# Designing a nanobody against an AbiEi antitoxin

The target is a transcriptional regulator from Bacteroidota, the AbiEi antitoxin of a type IV toxin-antitoxin system. The sequence may represent just one domain.

Target sequence: MILPFQSQPISHQVLMSLLKDYKRPNDKINELVKDDKLIPLKRGVYIWNSAQQPENFTIANALYGPSYISVESALSFHSIIPEQVFGITSMTTKQSKVFDNRICRFEYKHLTTPYFSFGIKQEKLREDQFALVACSEKALFDKIITTSGILFRSEQAASEFLLENMRMDEEQLKSFDIEMMQSWIIDAPKKESLSFTIKAIEKL

Starting nanobody: QVQLQESGGGLVQPGGSLRLSCAASGDIFFYYELGWYRQSPGKQRELVATINYAGLIFHVYSVKGRFTISRENAKNAWYLQMNSLKPEDTGVYYCHALDDDDEDSWGQGTQVTVSS

Predicted starting complex, target first:
């Protein structure tokens, strides 16, 4: 039987444990990579080259963390915006970084605690596949915070961003948890812009 | 530097169950990977199970279906539920944490003995 983790990203340490019966497990890893049976995503993180490849969000969490999927990737996942998104963007407490590998482009943007820790959910993507993903409210805030040049000085500017630029689903915006969003602002950058965003949502 | 302490080991009959707990002295939310290892008499320490910060779980083949790793961030703890225990599961079980700077922390170990 082939190893039971064909649908999961694998750390080097886990892979060494799986190959412990080989005299030189690192040589076996190199052989598997050379034979295109194992795909290195970065040093120390691999996936099997198989038909049951892990979900890209699950890969993103394993590739560079702690992290969670956010901004357009999470907004699209929650159907808040109409566009499909092909690159994957995550927030992290680590230094911002980009991995452009054979699977896709993975981007990580830095946030500090305590704000980083808010609004993160474990999402089930399919059987035995999970990822940490921002809830819709956090994904929106993260988009405003991490995008250079986005500053709102009025409710009208925030409304135009939500409805015209991002083309967000109005009915879903109406369901946003305003009290939860308010509770995050004290620890967040761009407080005025976030406040105008809440006011724009309240008027929908 | 987090400090780890295992509990829940003991003597159990074959087919029985034990639940191991690892208590951490600090916030485990930011730890990249948490795990359980064991060392059987006369053997090297081996990986048993891992769970990462996102909930990705690995169990070695010999325990799959019998052991379950889980975590409780609010309690700064993680667990190994061990069912259908066999004599070959006998050993010292260690909890392990890998932080976001790839620094290891280890517990002192707890003895699990499966014998009639």
């Amino acid at each position: 039987m082939i190893l039971p983790f064909q649908s999961q990203p694998i750390s080097h340490q886990v892979l060494m444990s799986l190959l412990k019966d080989y005299k030189r497990p690192n040589d076996k890893i190199n052989e598997l990579v050379k034979d295109d049976k194992l795909i290195p995503l970065k040093r120390g993180v691999y996936i099997w080259n198989s038909a049951q490849q892990p979900e890209n969000f699950t890969i993103a969490n394993a590739l560079y963390g702690p992290s969670y999927i956010s901004v357009e990737s999470a907004l699209s996942f929650h159907s808040i915006i109409p566009e499909q998104v092909f690159g994957i963007t995550s927030m992290t407490t680590k230094q911002s970084k980009v991995f452009d590998n054979r699977i896709c482009r993975f981007e990580y943007k830095h946030l500090t605690t305590p704000y980083f820790s808010f609004g993160i959910k474990q999402e089930k993507l399919r059987e035995d596949q999970f990822a940490l993903v921002a809830c819709s409210e956090k994904a929106l805030f993260d988009k405003i915070i991490t995008t250079s040049g986005i500053l709102f000085r009025s409710e009208q500017a925030a409304s135009e961003f939500l409805l015209e630029n991002m083309r967000m689903d109005e009915e879903q915006l109406k369901s946003f948890d305003i009290e939860m969003m308010q509770s995050w602002i004290i620890d967040a950058p761009k407080k005025e812009s976030l406040s105008f965003t809440i006011k724009a949502i309240e008027k929908l | 530097q987090v400090q780890l302490q295992e509990s829940g080991g003991g003597l159990v009959q074959p087919g029985g169950s034990l639940r191991l707990s690892c208590a951490a002295s600090g916030d485990i939310f930011f730890y990249y990977e948490l795990g359980w290892y064991r060392q059987s008499p006369g053997k090297q320490r081996e990986l048993v199970a891992t769970i990462n910060y996102a909930g990705l779980i690995f169990h070695v083949y010999s325990v799959k279906g019998r052991f379950t790793i889980s975590r409780e961030n609010a309690k700064n703890a993680w667990y190994l539920q061990m069912n259908s225990l066999k004599p070959e599961d006998t050993g010292v079980y260690y909890c392990h944490a890998l932080d976001d700077d790839d620094e290891d922390s280890w517990g002192q170990g707890t003895q699990v003995t499966v014998s009639s």

The site includes helical stretches around Gln13 and Ala62, strand residues such as Lys42, and loops bearing Phe5, Tyr64 and Lys94. Numbering runs sequentially along each chain, without an antibody scheme.

All structures and binding effects here are computed predictions, and none has been measured. Each design makes one replacement in the parent, the best nanobody so far.

## Ala54Asn

The binder's Ala54, in CDR2, rests against the target's Asn61 and Leu132, and its backbone hydrogen-bonds to Gln122. What does asparagine do here?

Prediction: The design scores above the start and becomes the parent. The binder shifts, and Asn54 hydrogen-bonds to the target's Gln8 and Phe130 backbone. An amide offers polar bonds that a methyl cannot, which may explain the gain.

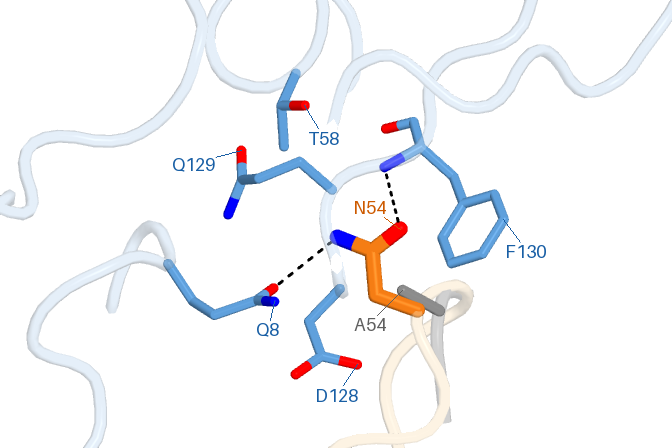
Ala54Asn near Gln8 and Phe130, with the old side chain gray, the new one orange and target residues blue. These views use one predicted model apiece and draw its polar contacts as dashes; some don't hold up in repeat predictions, and the text doesn't count them.

## Leu98Glu

In CDR3, Leu98 lies against the target's Ser11. How does glutamate compare?

Prediction: It scores far below the parent, and no reliable binding arrangement emerges. A charge may be costly where leucine shields the surface from water.

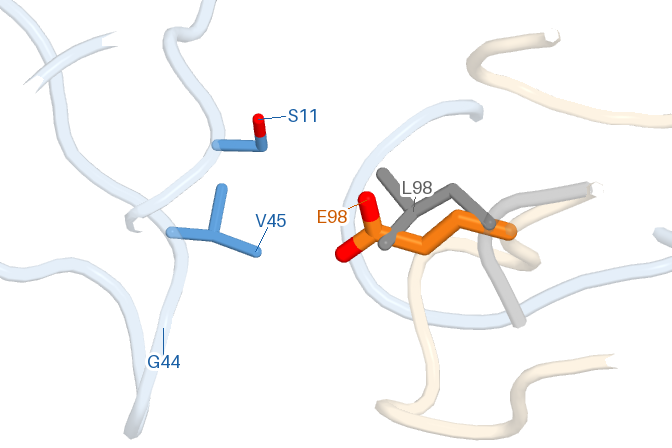
Leu98Glu beside the target's Ser11, Gly44 and Val45.

## Tyr53Ser

Tyr53 of CDR2 contacts and hydrogen-bonds to the target's Asn61, while its backbone bonds to Gln122. What happens with serine?

Prediction: The design scores about level with the parent, which stays. Ser53 only grazes the target's Gly65, but the binder moves and its Phe30 finds the target's Lys94, possibly compensating.

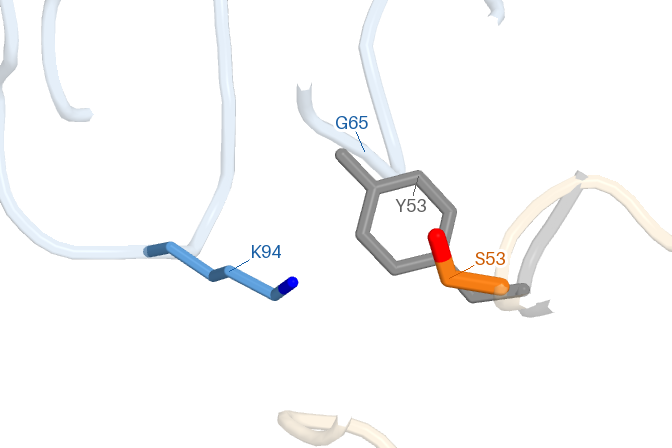
Tyr53Ser with the target's Gly65 and Lys94.

## Asp101His

Asp101 of CDR3 just brushes the target's Lys42, Arg43 and Lys97. How does histidine fare?

Prediction: This one scores below the parent. The binder shifts, leaving His101 in faint contact with the target's Lys94. An acid probably suits these basic surroundings even without a close pairing.

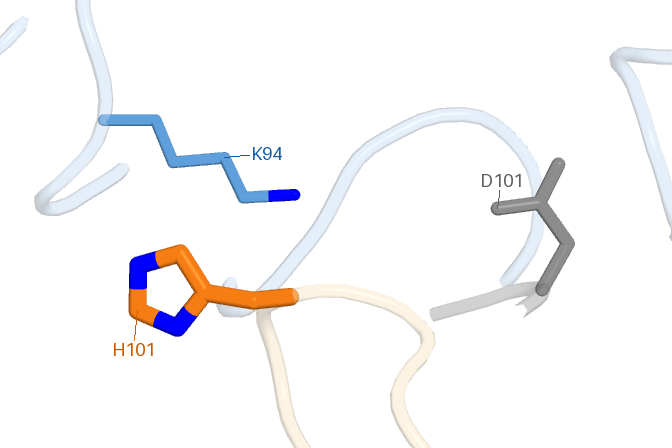
Asp101His near the target's Lys94.

## Tyr53Leu

Tyr53 meets the target's Asn61 with its side chain and Gln122 with its backbone. What if it becomes leucine?

Prediction: The result scores below the parent. Leu53 sits against the target's Asn61 and Leu132 and keeps the backbone bond, but the bond to Asn61 goes. Serine also loses that bond without penalty, so contacts lost elsewhere, with the target's Pro9, Gln13 and Val14, may matter more.

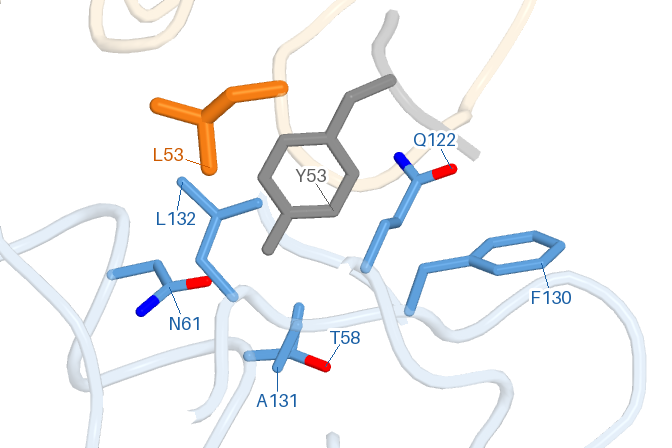
Tyr53Leu among the target's Asn61, Gln122 and Leu132.

## Asp100Ser

In CDR3, Asp100 leans on the target's Tyr64 and forms a salt bridge with Lys94. What follows from a serine?

Prediction: Serine scores below aspartate. It keeps the Tyr64 contact and hydrogen-bonds to the target's Lys42 and Gly65, but these neutral bonds apparently cannot replace the charge pair.

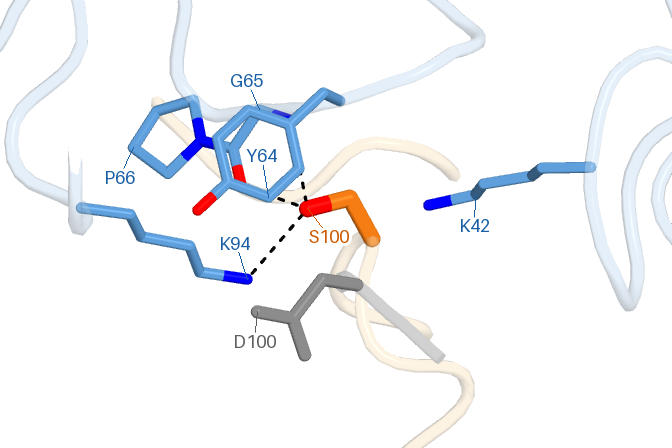
Asp100Ser with the target's Lys42, Tyr64, Gly65 and Lys94.

## Tyr32Ser

Tyr32 of CDR1 touches the target's Pro9 and Ala62 and hydrogen-bonds to Gln8 and the Pro9 backbone. How does a smaller hydroxyl side chain do?

Prediction: It scores below the parent. The binder repositions, and Ser32 makes no lasting contact, probably because it lacks the ring's reach and surface.

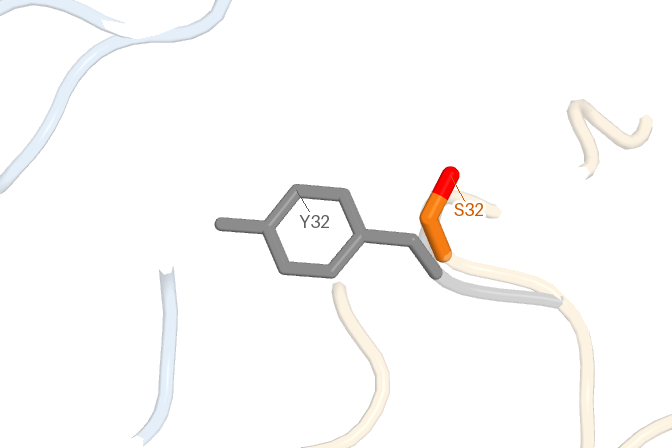
Tyr32Ser, with no target residue near enough to draw.

## Asp100Lys

Asp100 pairs with the target's Lys94 and rests on Tyr64. What does reversing its charge do?

Prediction: The design scores far below the parent, with no dependable placement on the target. Lysine likely turns attraction to Lys94 into repulsion, consistent with the milder loss from neutral serine.

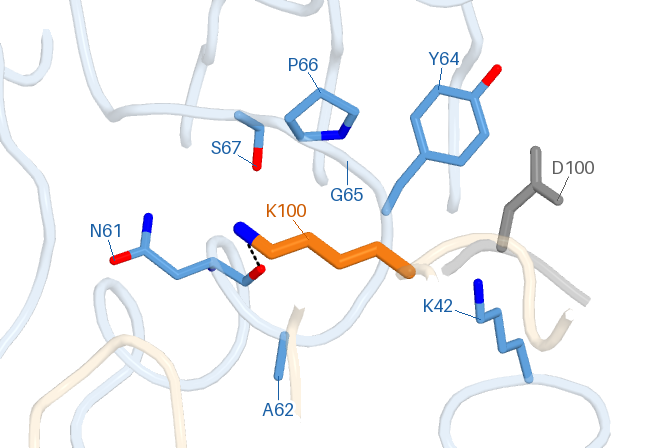
Asp100Lys near the target's Lys42, Tyr64 and Gly65.

## Asp99Glu

The neighboring Asp99 also forms a salt bridge with the target's Lys94. How does a longer acid compare?

Prediction: Glutamate scores below the parent and hardly reaches Lys94. The charge is unchanged, so the extra methylene probably misplaces the carboxylate.

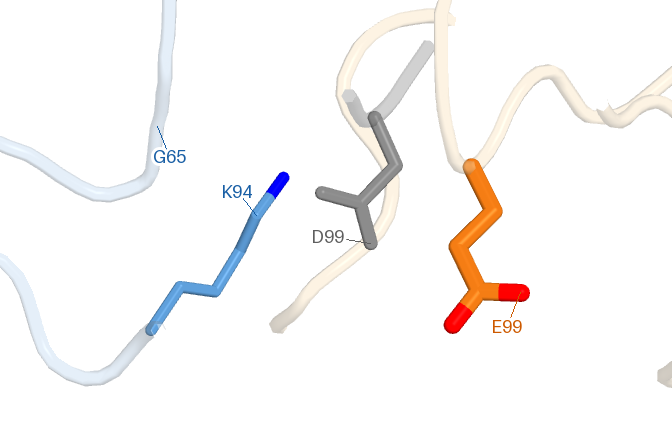
Asp99Glu with the target's Gly65 and Lys94.

## Glu33His

Glu33 in CDR1 hydrogen-bonds to the target's Ser11. What is the effect of histidine?

Prediction: The replacement scores far below the parent, and the binder's position becomes uncertain. A rigid ring may be unable to accept the serine's hydrogen bond as a flexible carboxylate does.

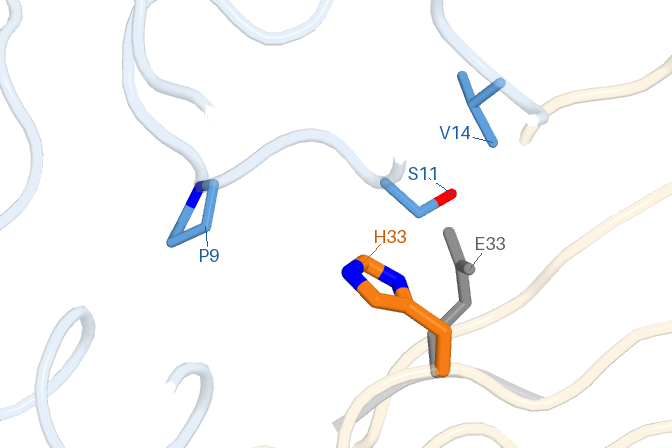
Glu33His beside the target's Pro9, Ser11 and Val14.

## Phe30Asp

Phe30 of CDR1 sits against the target's nonpolar Pro66, Phe116, Ile120 and Leu132. What happens when aspartate takes its place?

Prediction: This design scores above the parent and succeeds it. Asp30 only skims the target's Lys94, but the binder shifts, bringing its Tyr32 onto the target's Lys42 and Val45. The gain may come from this rearrangement, since the aspartate's own contact explains little.

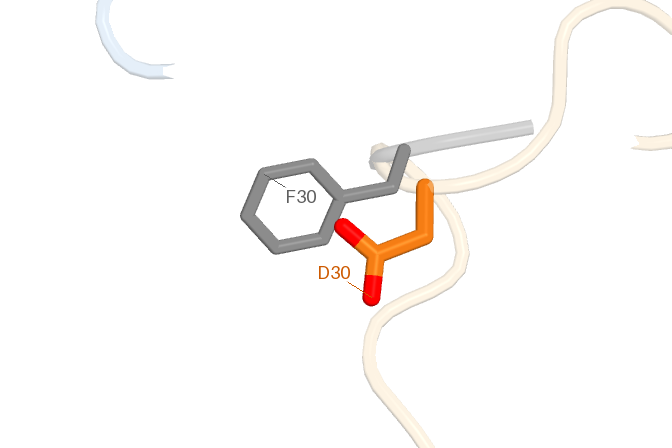
Phe30Asp, with no target residue within drawing range.

## Leu98Asp

In the new parent, Leu98 rests on the target's Gln13. How does aspartate do?

Prediction: It scores far below the parent, and Asp98 scarcely meets Gln13. Together with the glutamate result, this suggests that the position needs nonpolar bulk and tolerates acids poorly.

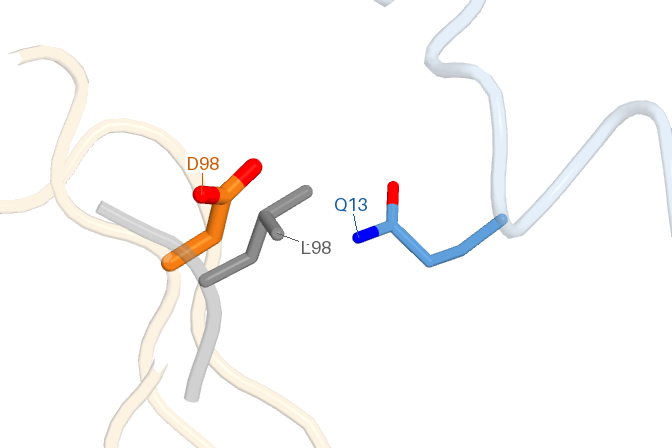
Leu98Asp beside the target's Gln13.

## Tyr53Val

Tyr53 now lies along the target's Ala62, Tyr64 and Gly65, hydrogen-bonding to the backbones of Asn61, Ala62 and Tyr64. What does valine do here?

Prediction: Valine scores far below the parent, just grazing the target's Gly65 and Pro66. It may be too short to reach this stretch. Serine's shortness was tolerated, but in a differently seated parent.

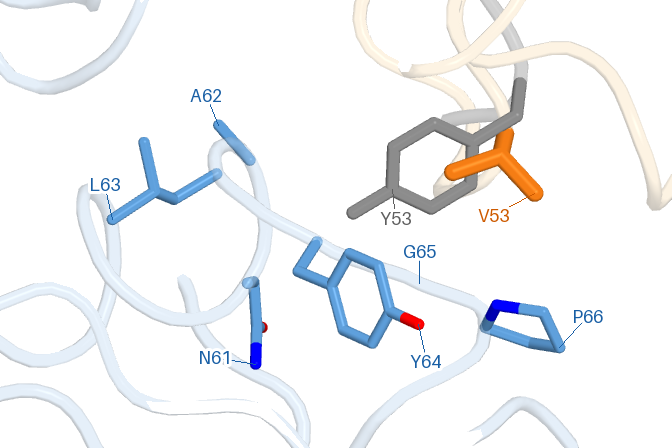
Tyr53Val by the target's stretch from Asn61 to Pro66.

## Asp101Glu

Asp101 now forms a salt bridge with the target's Lys97, and its backbone bonds to Arg43. What comes of lengthening it?

Prediction: The design scores far below the parent and yields no trustworthy complex. Charge alone is evidently insufficient. With histidine also losing, aspartate's compact shape may matter to the loop.

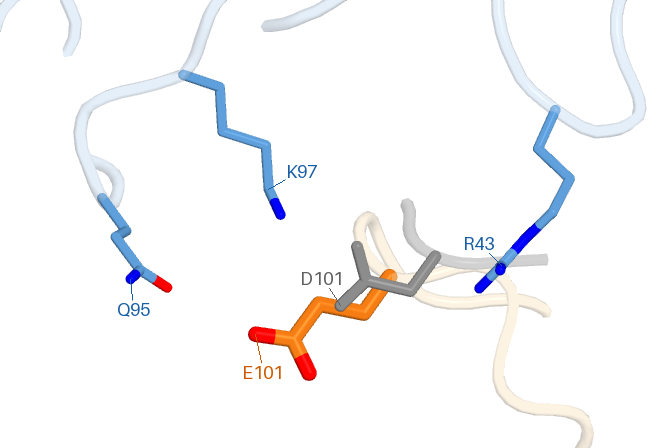
Asp101Glu near the target's Arg43, Gln95 and Lys97.

## Asp100Ser in the Asp30 parent

Here Asp100 forms salt bridges with the target's Lys42 and Lys94 while touching Tyr64. How does serine fare in this setting?

Prediction: This time it scores far below the parent, with no settled binding arrangement. The steeper loss plausibly reflects the acid's added pairing with Lys42.

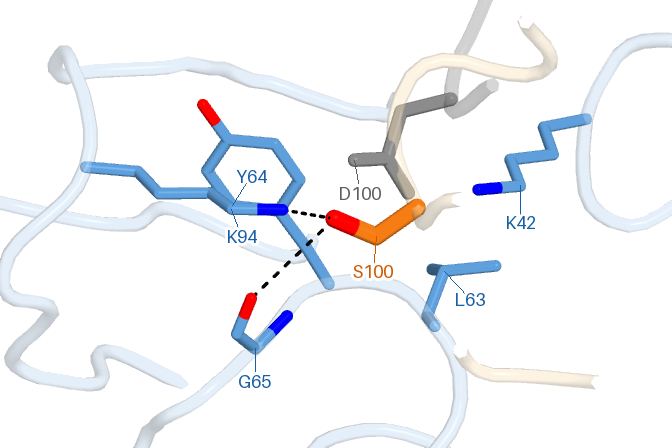
Asp100Ser with the target's Lys42, Tyr64 and Lys94.

## Tyr53Leu in the Asp30 parent

Tyr53 covers the target's Ala62, Tyr64 and Gly65 and bonds to the nearby backbone. How does leucine compare here?

Prediction: Leucine scores above the parent and is carried forward. It keeps the packing without the hydrogen bonds, while the binder's Asn54 gains a bond to the target's Thr58 backbone and contact with Asn61. Leucine may reach where valine cannot while letting its neighbor settle. Its earlier loss, against a different patch, suggests that the fit depends on how the binder sits.

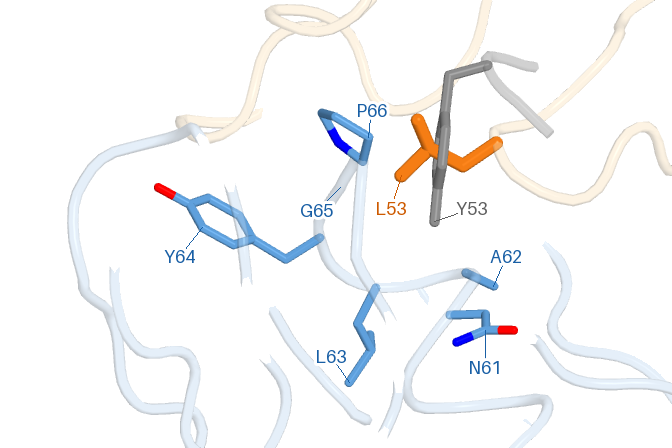
Tyr53Leu with the target's Ala62, Tyr64 and Gly65.

## Phe29Pro

Phe29 in CDR1 rests on the target's Pro66, and its backbone hydrogen-bonds to Lys94. What does proline do?

Prediction: The design scores far below the parent. Pro29 only brushes the target's Gly65 and Pro66, and the backbone bond disappears. Proline lacks the aromatic surface and restricts the backbone, and either could be responsible.

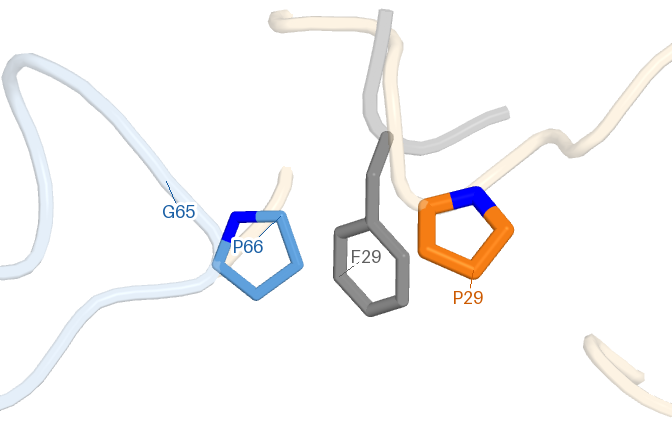
Phe29Pro beside the target's Gly65 and Pro66.

## Asn54His

Asn54 bonds to the target's Thr58 backbone and touches Asn61 and Ala62. How does histidine perform?

Prediction: Histidine scores far below the parent. It keeps the packing but loses the hydrogen bond. Since asparagine also outscores alanine, a well-placed amide seems to be what counts.

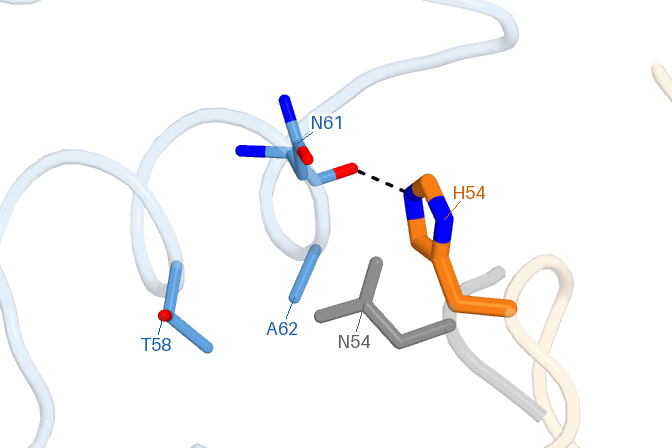
Asn54His with the target's Thr58, Asn61 and Ala62.

## The resulting nanobody

The best design combines Ala54Asn, Phe30Asp and Tyr53Leu. It scores far above the start, and its interface is predicted with confidence.

Final sequence: QVQLQESGGGLVQPGGSLRLSCAASGDIFDYYELGWYRQSPGKQRELVATINLNGLIFHVYSVKGRFTISRENAKNAWYLQMNSLKPEDTGVYYCHALDDDDEDSWGQGTQVTVSS

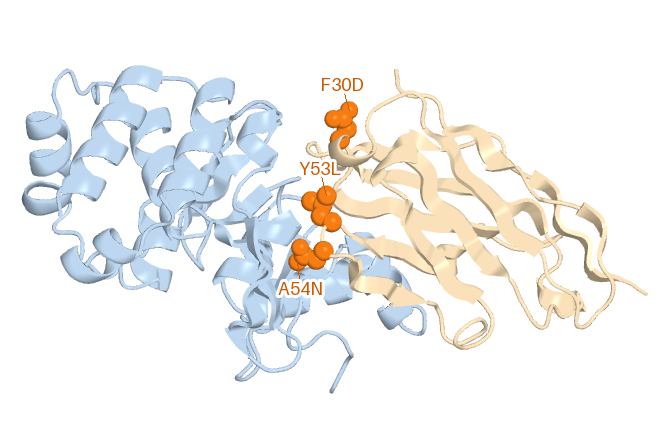
The whole final complex, with the target pale blue, the binder pale orange and changed side chains as orange spheres.

## What this target wants

The predictions favor short acids at binder positions 99 to 101, near the target's basic residues, especially Asp100 against Lys94. They also favor Phe29 on the target's Pro66, Tyr32 on Lys42 and Val45, Glu33 bonding to Ser11 and Gln13, and nonpolar Leu98 on Gln13. In CDR2 they prefer asparagine at 54 and, once Asp30 is present, leucine at 53.

The binder's Leu47, Thr50, Leu56 and Phe58 cover the target's N-terminal region, Tyr37 and His96 bond to its Gln13, and Asp102 pairs with its Arg43, though these positions go untested.

The predictions argue against acids at 98, longer acids at 99 or 101, removing or reversing the charge at 100, histidine at 33, 54 or 101, proline at 29, serine at 32 and valine at 53. Whenever the binder shifts, an earlier replacement may deserve another try.